# Substitutions in a nanobody against a Pseudomonas immunity protein

This site posed a mixed chemical problem: a binder had to cover exposed hydrophobic side chains while giving neighboring charges and backbone groups partners to replace the water they lost. The target was an immunity protein from a contact-dependent growth inhibition system of Pseudomonas aeruginosa, and the binder was a nanobody (VHH). All structures and effects on binding came from a prediction model's assessment of the interface, and none was measured.

Target sequence: MGRQSLGYKHSRGLLSGQGSNDERLSPTGFGMKKFEASVHALKDPKFFCMTTMSHGSLNFGEPNAQPIYLAPNAADDVLGKSLREALSKSRLVSAEEFQEIVKSGVIQRNAKERESWRMKNYGYGSKRELYCDMECCVVNFSDGQIEIVPTDRNSLDGMRPISNDDLAKISISASVKDSELGAALREGFSRCTNSYKE

Starting nanobody: QVKLEESGGGLVQAGGSLRLSCAASGSVSSIEYVGWFRQAPGKEREFVADIYLDYNFPYYADSVKGRFTIYRDNYKNTVYLQMNSLKPEDTAVYYCNAIDRSTRAEYWGQGTQVTVSS

Predicted structure:
Amino acid sequence: MGRQSLGYKHSRGLLSGQGSNDERLSPTGFGMKKFEASVHALKDPKFFCMTTMSHGSLNFGEPNAQPIYLAPNAADDVLGKSLREALSKSRLVSAEEFQEIVKSGVIQRNAKERESWRMKNYGYGSKRELYCDMECCVVNFSDGQIEIVPTDRNSLDGMRPISNDDLAKISISASVKDSELGAALREGFSRCTNSYKE
Amino acid sequence: QVKLEESGGGLVQAGGSLRLSCAASGSVSSIEYVGWFRQAPGKEREFVADIYLDYNFPYYADSVKGRFTIYRDNYKNTVYLQMNSLKPEDTAVYYCNAIDRSTRAEYWGQGTQVTVSS
Repeated sequence: MGRQSLGYKHSRGLLSGQGSNDERLSPTGFGMKKFEASVHALKDPKFFCMTTMSHGSLNFGEPNAQPIYLAPNAADDVLGKSLREALSKSRLVSAEEFQEIVKSGVIQRNAKERESWRMKNYGYGSKRELYCDMECCVVNFSDGQIEIVPTDRNSLDGMRPISNDDLAKISISASVKDSELGAALREGFSRCTNSYKE
Repeated sequence: QVKLEESGGGLVQAGGSLRLSCAASGSVSSIEYVGWFRQAPGKEREFVADIYLDYNFPYYADSVKGRFTIYRDNYKNTVYLQMNSLKPEDTAVYYCNAIDRSTRAEYWGQGTQVTVSS
């Protein structure tokens, strides 16, 4: 039992209302917030990683944006700068593009390739070693605000956003200094929980 | 009240693909979670995949990782399960599940049969 982060892709045409035609043409019922940019940020004993997430009918790792890896002792201003860089690469894809992407299976395949690379590059001998101390924050940008949502690890490699507690998440202006943004992200990691019992 | 209706099941050869749909109606604006479960004959119901709608954050059982993708339609109250590289062991009745954000009320569909022949 477990789950994985999505794959990667670099984009053009960032942070626009390109998907708005679908939303404006029909009443939407599901209460889904819309974000302009997203990053999955990881903290691991051997690295930090910022994965740019692009938006379709599902958020998925942007294949054309390489993940940013940082040393585990990275300073707050380095974390913040890297998070801002990763956010800038998000893109919105059309429903038609997303359908093609999902039918190809590339989202899941890229996630598996990234997992294998991390194990090899950082010398982990098993998935357990890779994931057991890993933390994830879901970072979202909209309307000049960055929202950092901590997660609960509830399986070996699966993490779920702590979305039912507004006090758990951190909201901060996108215009803060890189060091303030990095400090906010570090606080987000400190709020992550682990309910997985192996 | 929320009503869920599954569709898209059928007979398919091993290696083939199907897309299941879970269409939601009623008071759907507060639904935060949609999941897919399946039950094979003589076995207990098992988790397949779910998604938290606010964050478009999917989660998968190990048995389907790399083959299945859960996602939503942006202007229909519908969640899909794209199933690629199907195997005979994927044969089951597939059920859709949804959870209300505030009341935690749980809703289930009637199920749709998927049969994968070798």

Numbering is sequential along each chain and follows no antibody scheme. Each variant was made from the current lead, initially the starting nanobody, and compared with it.

## Valine in place of Asn56

Valine in place of Asn56, in CDR2, came out behind in the prediction. The asparagine had rested against target Met32, Leu58 and Asn59, whereas the variant could not be placed reliably. A beta-branched side chain may have suited this loop poorly.

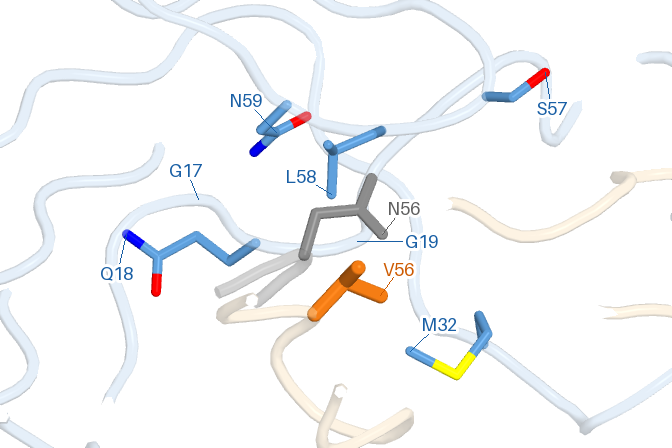
Valine (orange) in place of Asn56 (gray), with target residues in blue, including Met32, Leu58 and Asn59. Only one of the repeated predictions is pictured each time, with dashes for its possible hydrogen bonds; a bond that most other predictions lack is treated as absent in the text.

## Tryptophan in place of Tyr55, threonine in place of Asn56

The predicted effect of tryptophan at 55 with threonine at 56 was negative. In CDR2, Tyr55 had covered target Phe35, Val149, Pro161 and Ser163, but now no dependable binding geometry emerged. Threonine branches as valine does, although the bulkier tryptophan could equally have been responsible.

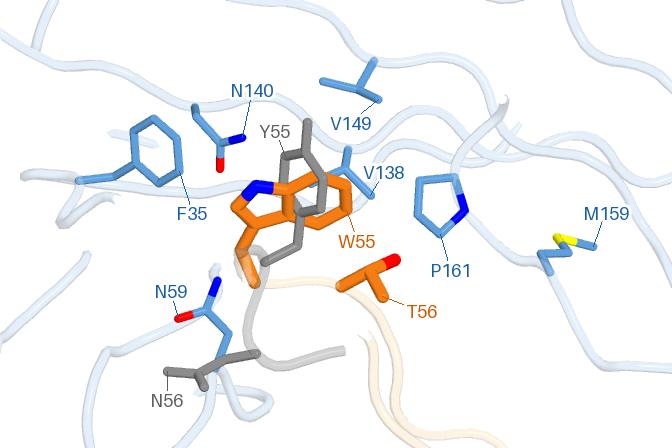
Tryptophan at 55 and threonine at 56, with target Phe35, Asn59, Val149 and Pro161.

## Lysine in place of Glu106

With lysine in place of Glu106, in CDR3, the variant scored far above the starting design and became the current lead. Neither side chain touched the target consistently. Elsewhere, binder Val34 reached target Phe30 and binder Tyr59 gained a hydrogen bond to the backbone of target Asn154, while binder Tyr55 left target Ser163. The charge reversal presumably acted indirectly.

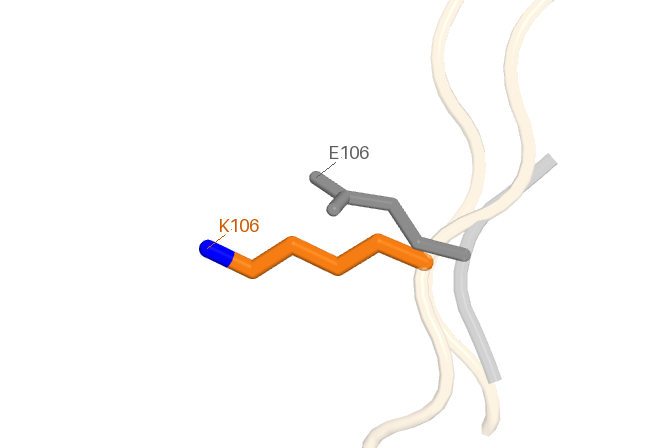
Lysine in place of Glu106, with no target residue near enough to draw.

## Alanine in place of Asp54, glutamine in place of Arg104

Alanine at 54 in CDR2 and glutamine at 104 in CDR3 left the prediction about level, and neither was kept. Position 54 lost its salt bridge to target Lys33, while position 104 had no stable partner before or after. The bridge may have been dispensable, or offset by new hydrogen bonds to target Asn59 and Gln99.

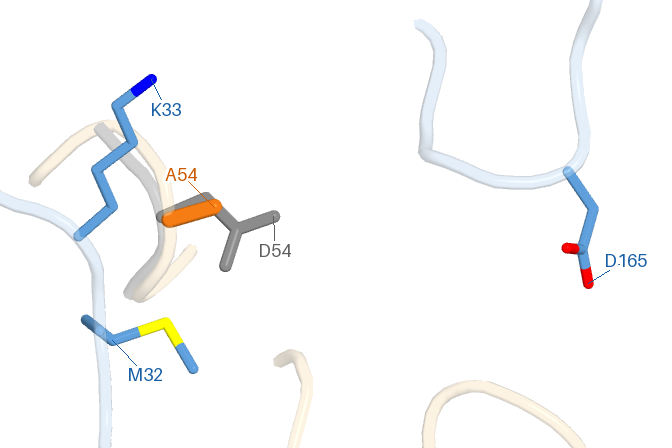
Alanine in place of Asp54, with target Met32, Lys33 and Asp165.

## Tyrosine in place of Glu32

Tyrosine in place of Glu32, in CDR1, was computed to be strongly unfavorable. The glutamate had only grazed target Ser163, yet the variant yielded no trustworthy complex. So faint a contact did not explain the loss.

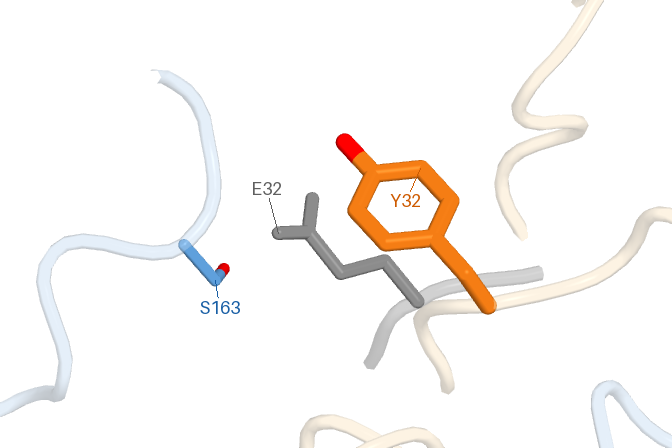
Tyrosine in place of Glu32, with target Ser163.

## Leucine in place of Phe57

Leucine at 57, in CDR2, scored below the current lead. The phenylalanine had spanned target His40, Val138, Met159 and Pro161, of which leucine reached only Pro161. Hydrogen bonds to target Ser57 and the backbone of target Ser155 also disappeared. This largely nonpolar patch appeared to need the breadth of a ring.

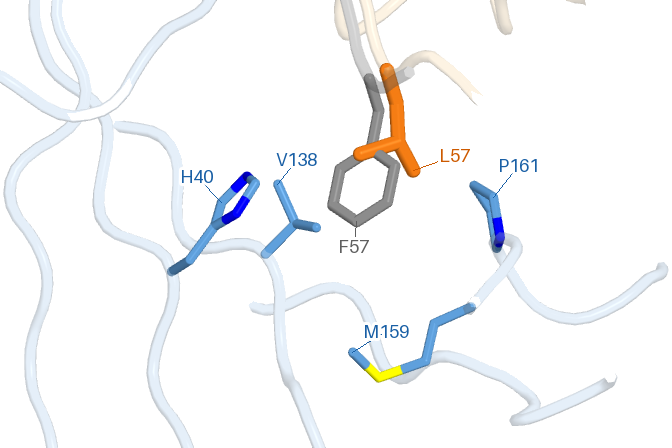
Leucine in place of Phe57, with target His40, Val138, Met159 and Pro161.

## Glutamate in place of Asp50, phenylalanine in place of Tyr59

Glutamate at 50 and phenylalanine at 59, both in CDR2, had a negative predicted effect. Glutamate preserved the salt bridge to target Arg160. Phenylalanine still lay against target Asn154, Gly158 and Arg160, but lost Met159 and, lacking a hydroxyl, the hydrogen bonds to Asn154 and Ser155. The pairing left each substitution's share unknown.

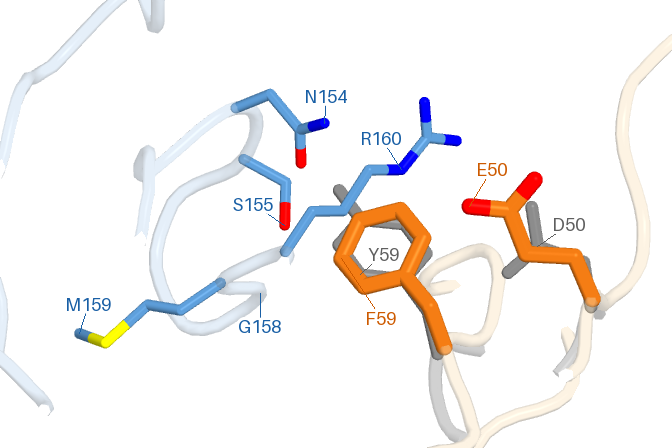
Glutamate at 50 and phenylalanine at 59, with target Asn154, Ser155 and Arg160.

## Tryptophan in place of Tyr59

The prediction put tryptophan at 59 behind the current lead. It retained contact with target Asn154, Gly158 and Arg160, but gave up Met159 and the tyrosine's hydrogen bonds. The larger ring found no new partner and may have fitted this target loop less well.

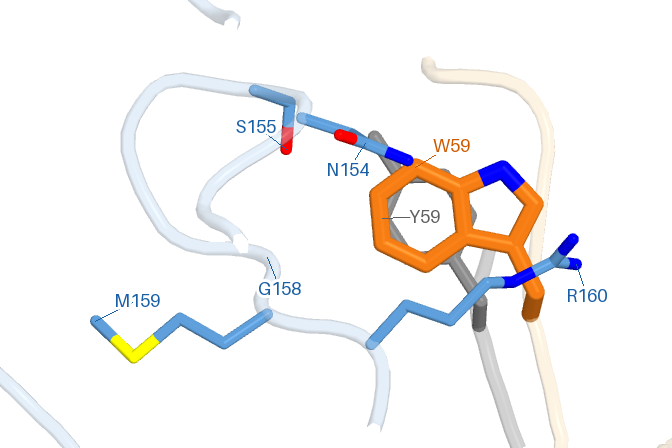
Tryptophan in place of Tyr59, with target Asn154, Ser155, Gly158 and Arg160.

## Aspartate in place of Tyr52, phenylalanine in place of Tyr59

Aspartate at 52 with phenylalanine at 59 was computed to be favorable, and both CDR2 substitutions were carried forward. Position 52 traded contact with target Pro161 for a hydrogen bond to target Ser163. Position 59 lost its hydrogen bonds but stayed against the target loop. Binder Tyr33 also met target Arg160, and binder Tyr55 reached target Lys33 and Ser163. A short carboxylate suits a serine hydroxyl, but neither substitution was tested alone.

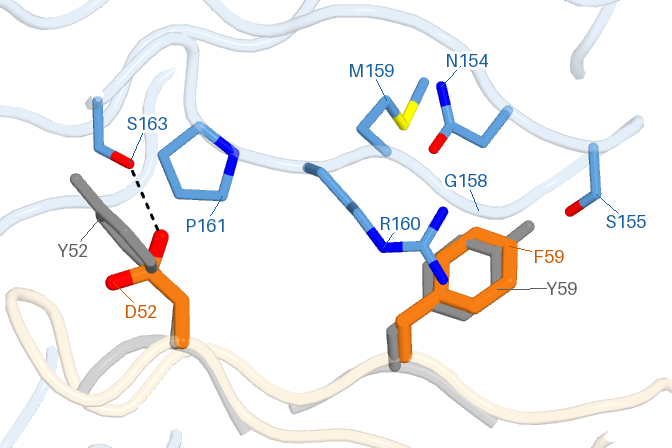
Aspartate at 52 and phenylalanine at 59, with target Asn154, Arg160, Pro161 and Ser163.

## Valine in place of Pro58

Valine at 58, in CDR2, came out far behind in the prediction. Proline had sat against target Leu58, which valine scarcely reached, and binder Tyr33 lost target Arg160. Extra contacts from binder Phe57 and Tyr71 did not compensate. Proline restricts the backbone and may have held the loop in a suitable shape.

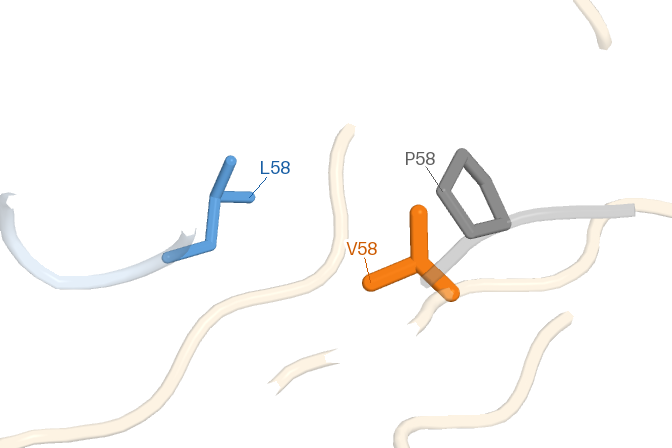
Valine in place of binder Pro58, with target Leu58.

## Glutamate in place of Asp50

On its own, glutamate at 50 scored below the current lead. The salt bridge to target Arg160 survived, but binder Tyr33, Asp52 and Phe59 lost contacts with target Arg160, Ser163 and Asn154, respectively. The extra methylene probably disturbed the spacing around the bridge.

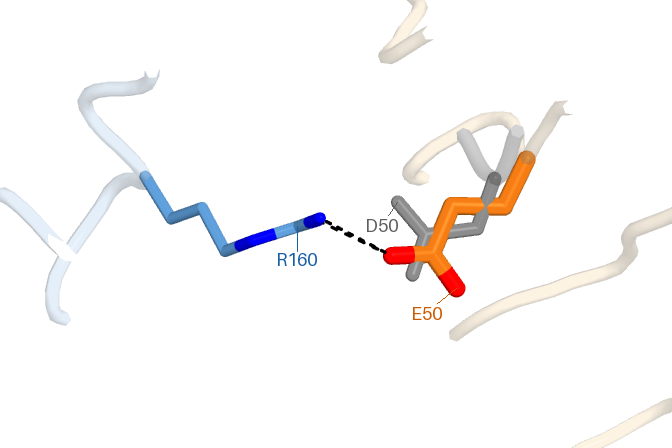
Glutamate in place of Asp50, with target Arg160.

## Leucine in place of Phe59

Leucine at 59 was computed to be unfavorable. It kept the phenylalanine's contacts with target Asn154, Gly158 and Arg160 but missed Ser155. Together with the tryptophan result, this suggested that a single flat ring fitted here best.

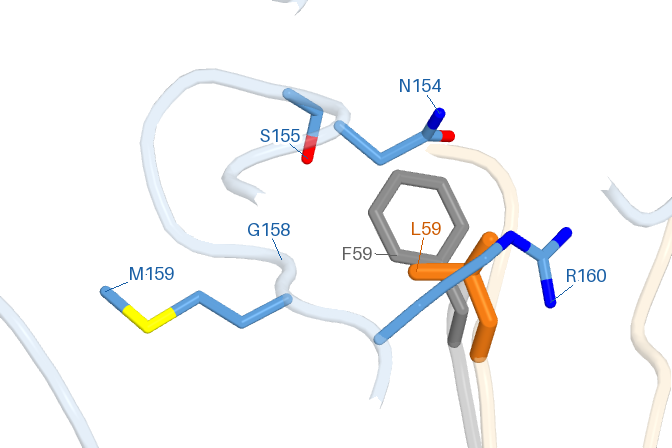
Leucine in place of Phe59, with target Asn154, Ser155, Gly158 and Arg160.

## Phenylalanine in place of Tyr33

Phenylalanine at 33, in CDR1, had a positive predicted effect and joined the current lead. Its own contact with target Arg160 became marginal, and binder Phe59 left target Ser155. However, binder Asn56 gained hydrogen bonds to the backbone of target Gly56 and Asn59, and binder Phe57 reached target Met159. Removing the hydroxyl may have let CDR2 settle differently.

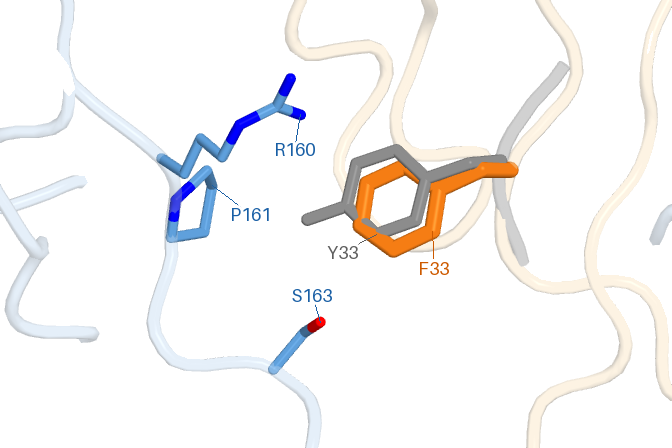
Phenylalanine in place of Tyr33, with target Arg160, Pro161 and Ser163.

## Glutamine in place of Tyr55, methionine in place of Pro58

The variant with glutamine at 55 and methionine at 58 scored far below the current lead. Glutamine formed a hydrogen bond to target Asn140 but abandoned target Phe35 and Val149. Methionine still touched target Leu58, while binder Asn56 lost its bonds to the target backbone. Lost aromatic cover, lost proline rigidity or both could account for this.

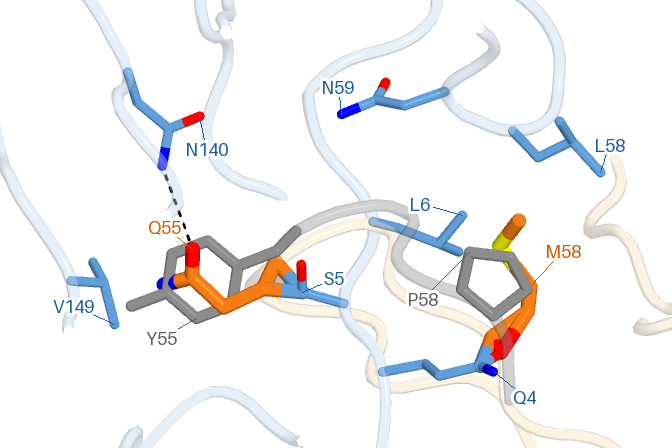
Glutamine at 55 and methionine at 58, with target Leu58, Asn59, Asn140 and Val149.

## Tyrosine in place of Glu32, lysine in place of Ser102

Tyrosine at 32 with lysine at 102, in CDR3, was computed to be roughly neutral and was not kept. Glu32 by now formed a hydrogen bond to target Ser163, whereas tyrosine only brushed target Ser163 and Asn164. Position 102 made no lasting contact either way. The same tyrosine had been very unfavorable earlier, so either the lysine or the intervening substitutions may have cushioned it.

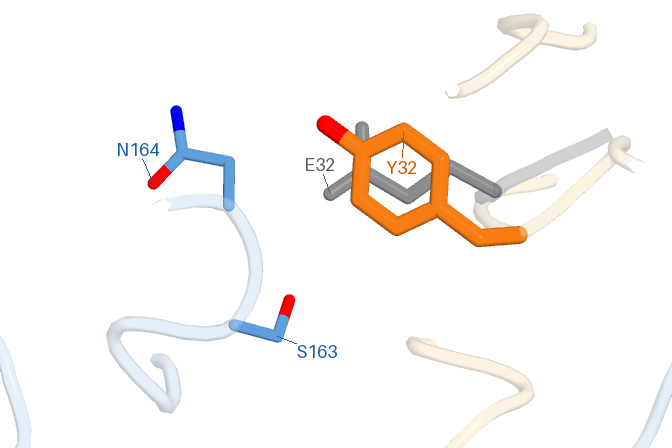
Tyrosine in place of Glu32, with target Ser163 and Asn164.

## Serine in place of Ile31, glutamate in place of Pro58

For serine at 31, in CDR1, with glutamate at 58, the predicted effect was strongly negative. Isoleucine had leaned on target Phe30 and proline on target Leu58, and the variant had no reliable placement. Both substitutions put polar groups at hydrophobic contacts, so neither could be singled out.

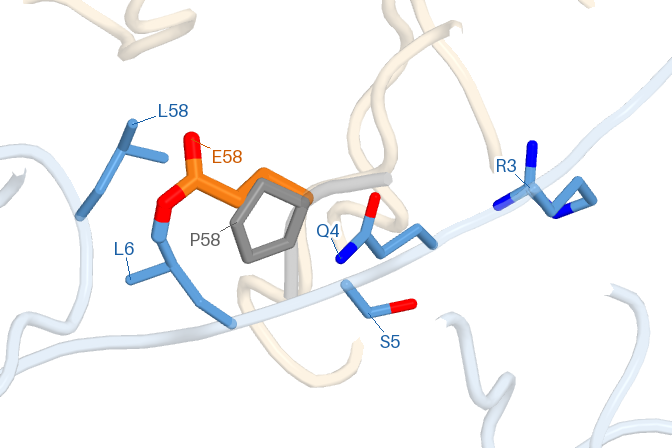
Glutamate in place of binder Pro58, with target Arg3, Gln4, Ser5, Leu6 and Leu58.

## The final design and the target's preferences

The best design carried phenylalanine in place of Tyr33, aspartate in place of Tyr52, phenylalanine in place of Tyr59 and lysine in place of Glu106. It came out far ahead of the start, with a confidently predicted interface.

Final nanobody: QVKLEESGGGLVQAGGSLRLSCAASGSVSSIEFVGWFRQAPGKEREFVADIDLDYNFPFYADSVKGRFTIYRDNYKNTVYLQMNSLKPEDTAVYYCNAIDRSTRAKYWGQGTQVTVSS

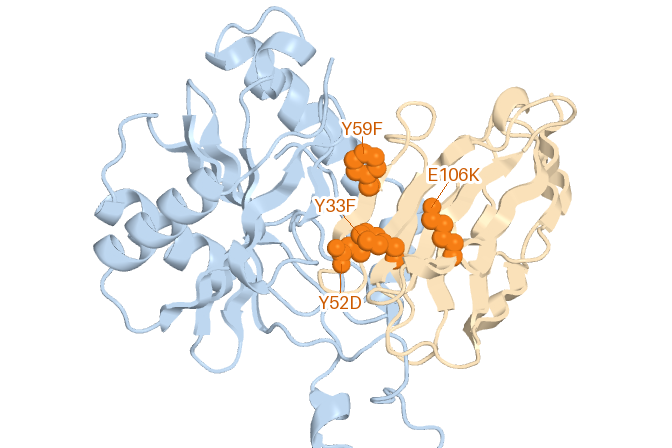
The final complex, with the target pale blue, the binder pale orange and the substituted side chains as orange spheres.

In the model, CDR2 carried much of the interface. Binder Val28, Ile31, Val34 and Leu53 also gathered around target Phe30, and framework Tyr71 lay against target Phe98 and Val102, although these positions were never varied alone.

The predictions favored single aromatic rings at binder positions 57 and 59, against the target's Pro161 patch and Asn154 loop, and a short aspartate at 50 facing target Arg160. They also favored keeping binder Asn56 and Pro58 beside target Leu58. Support for binder Tyr55 over target Phe35 and Val149, and for binder Asp52 beside target Ser163, came only from paired substitutions. Binder Phe33 and Lys106 were preferred despite little or no direct contact.

The predictions disfavored replacing binder Pro58, beta-branching at 56, leucine at 57 or 59, tryptophan at 59 and a longer acid at 50. Tyrosine at 32 was a risk that depended on the rest of the sequence.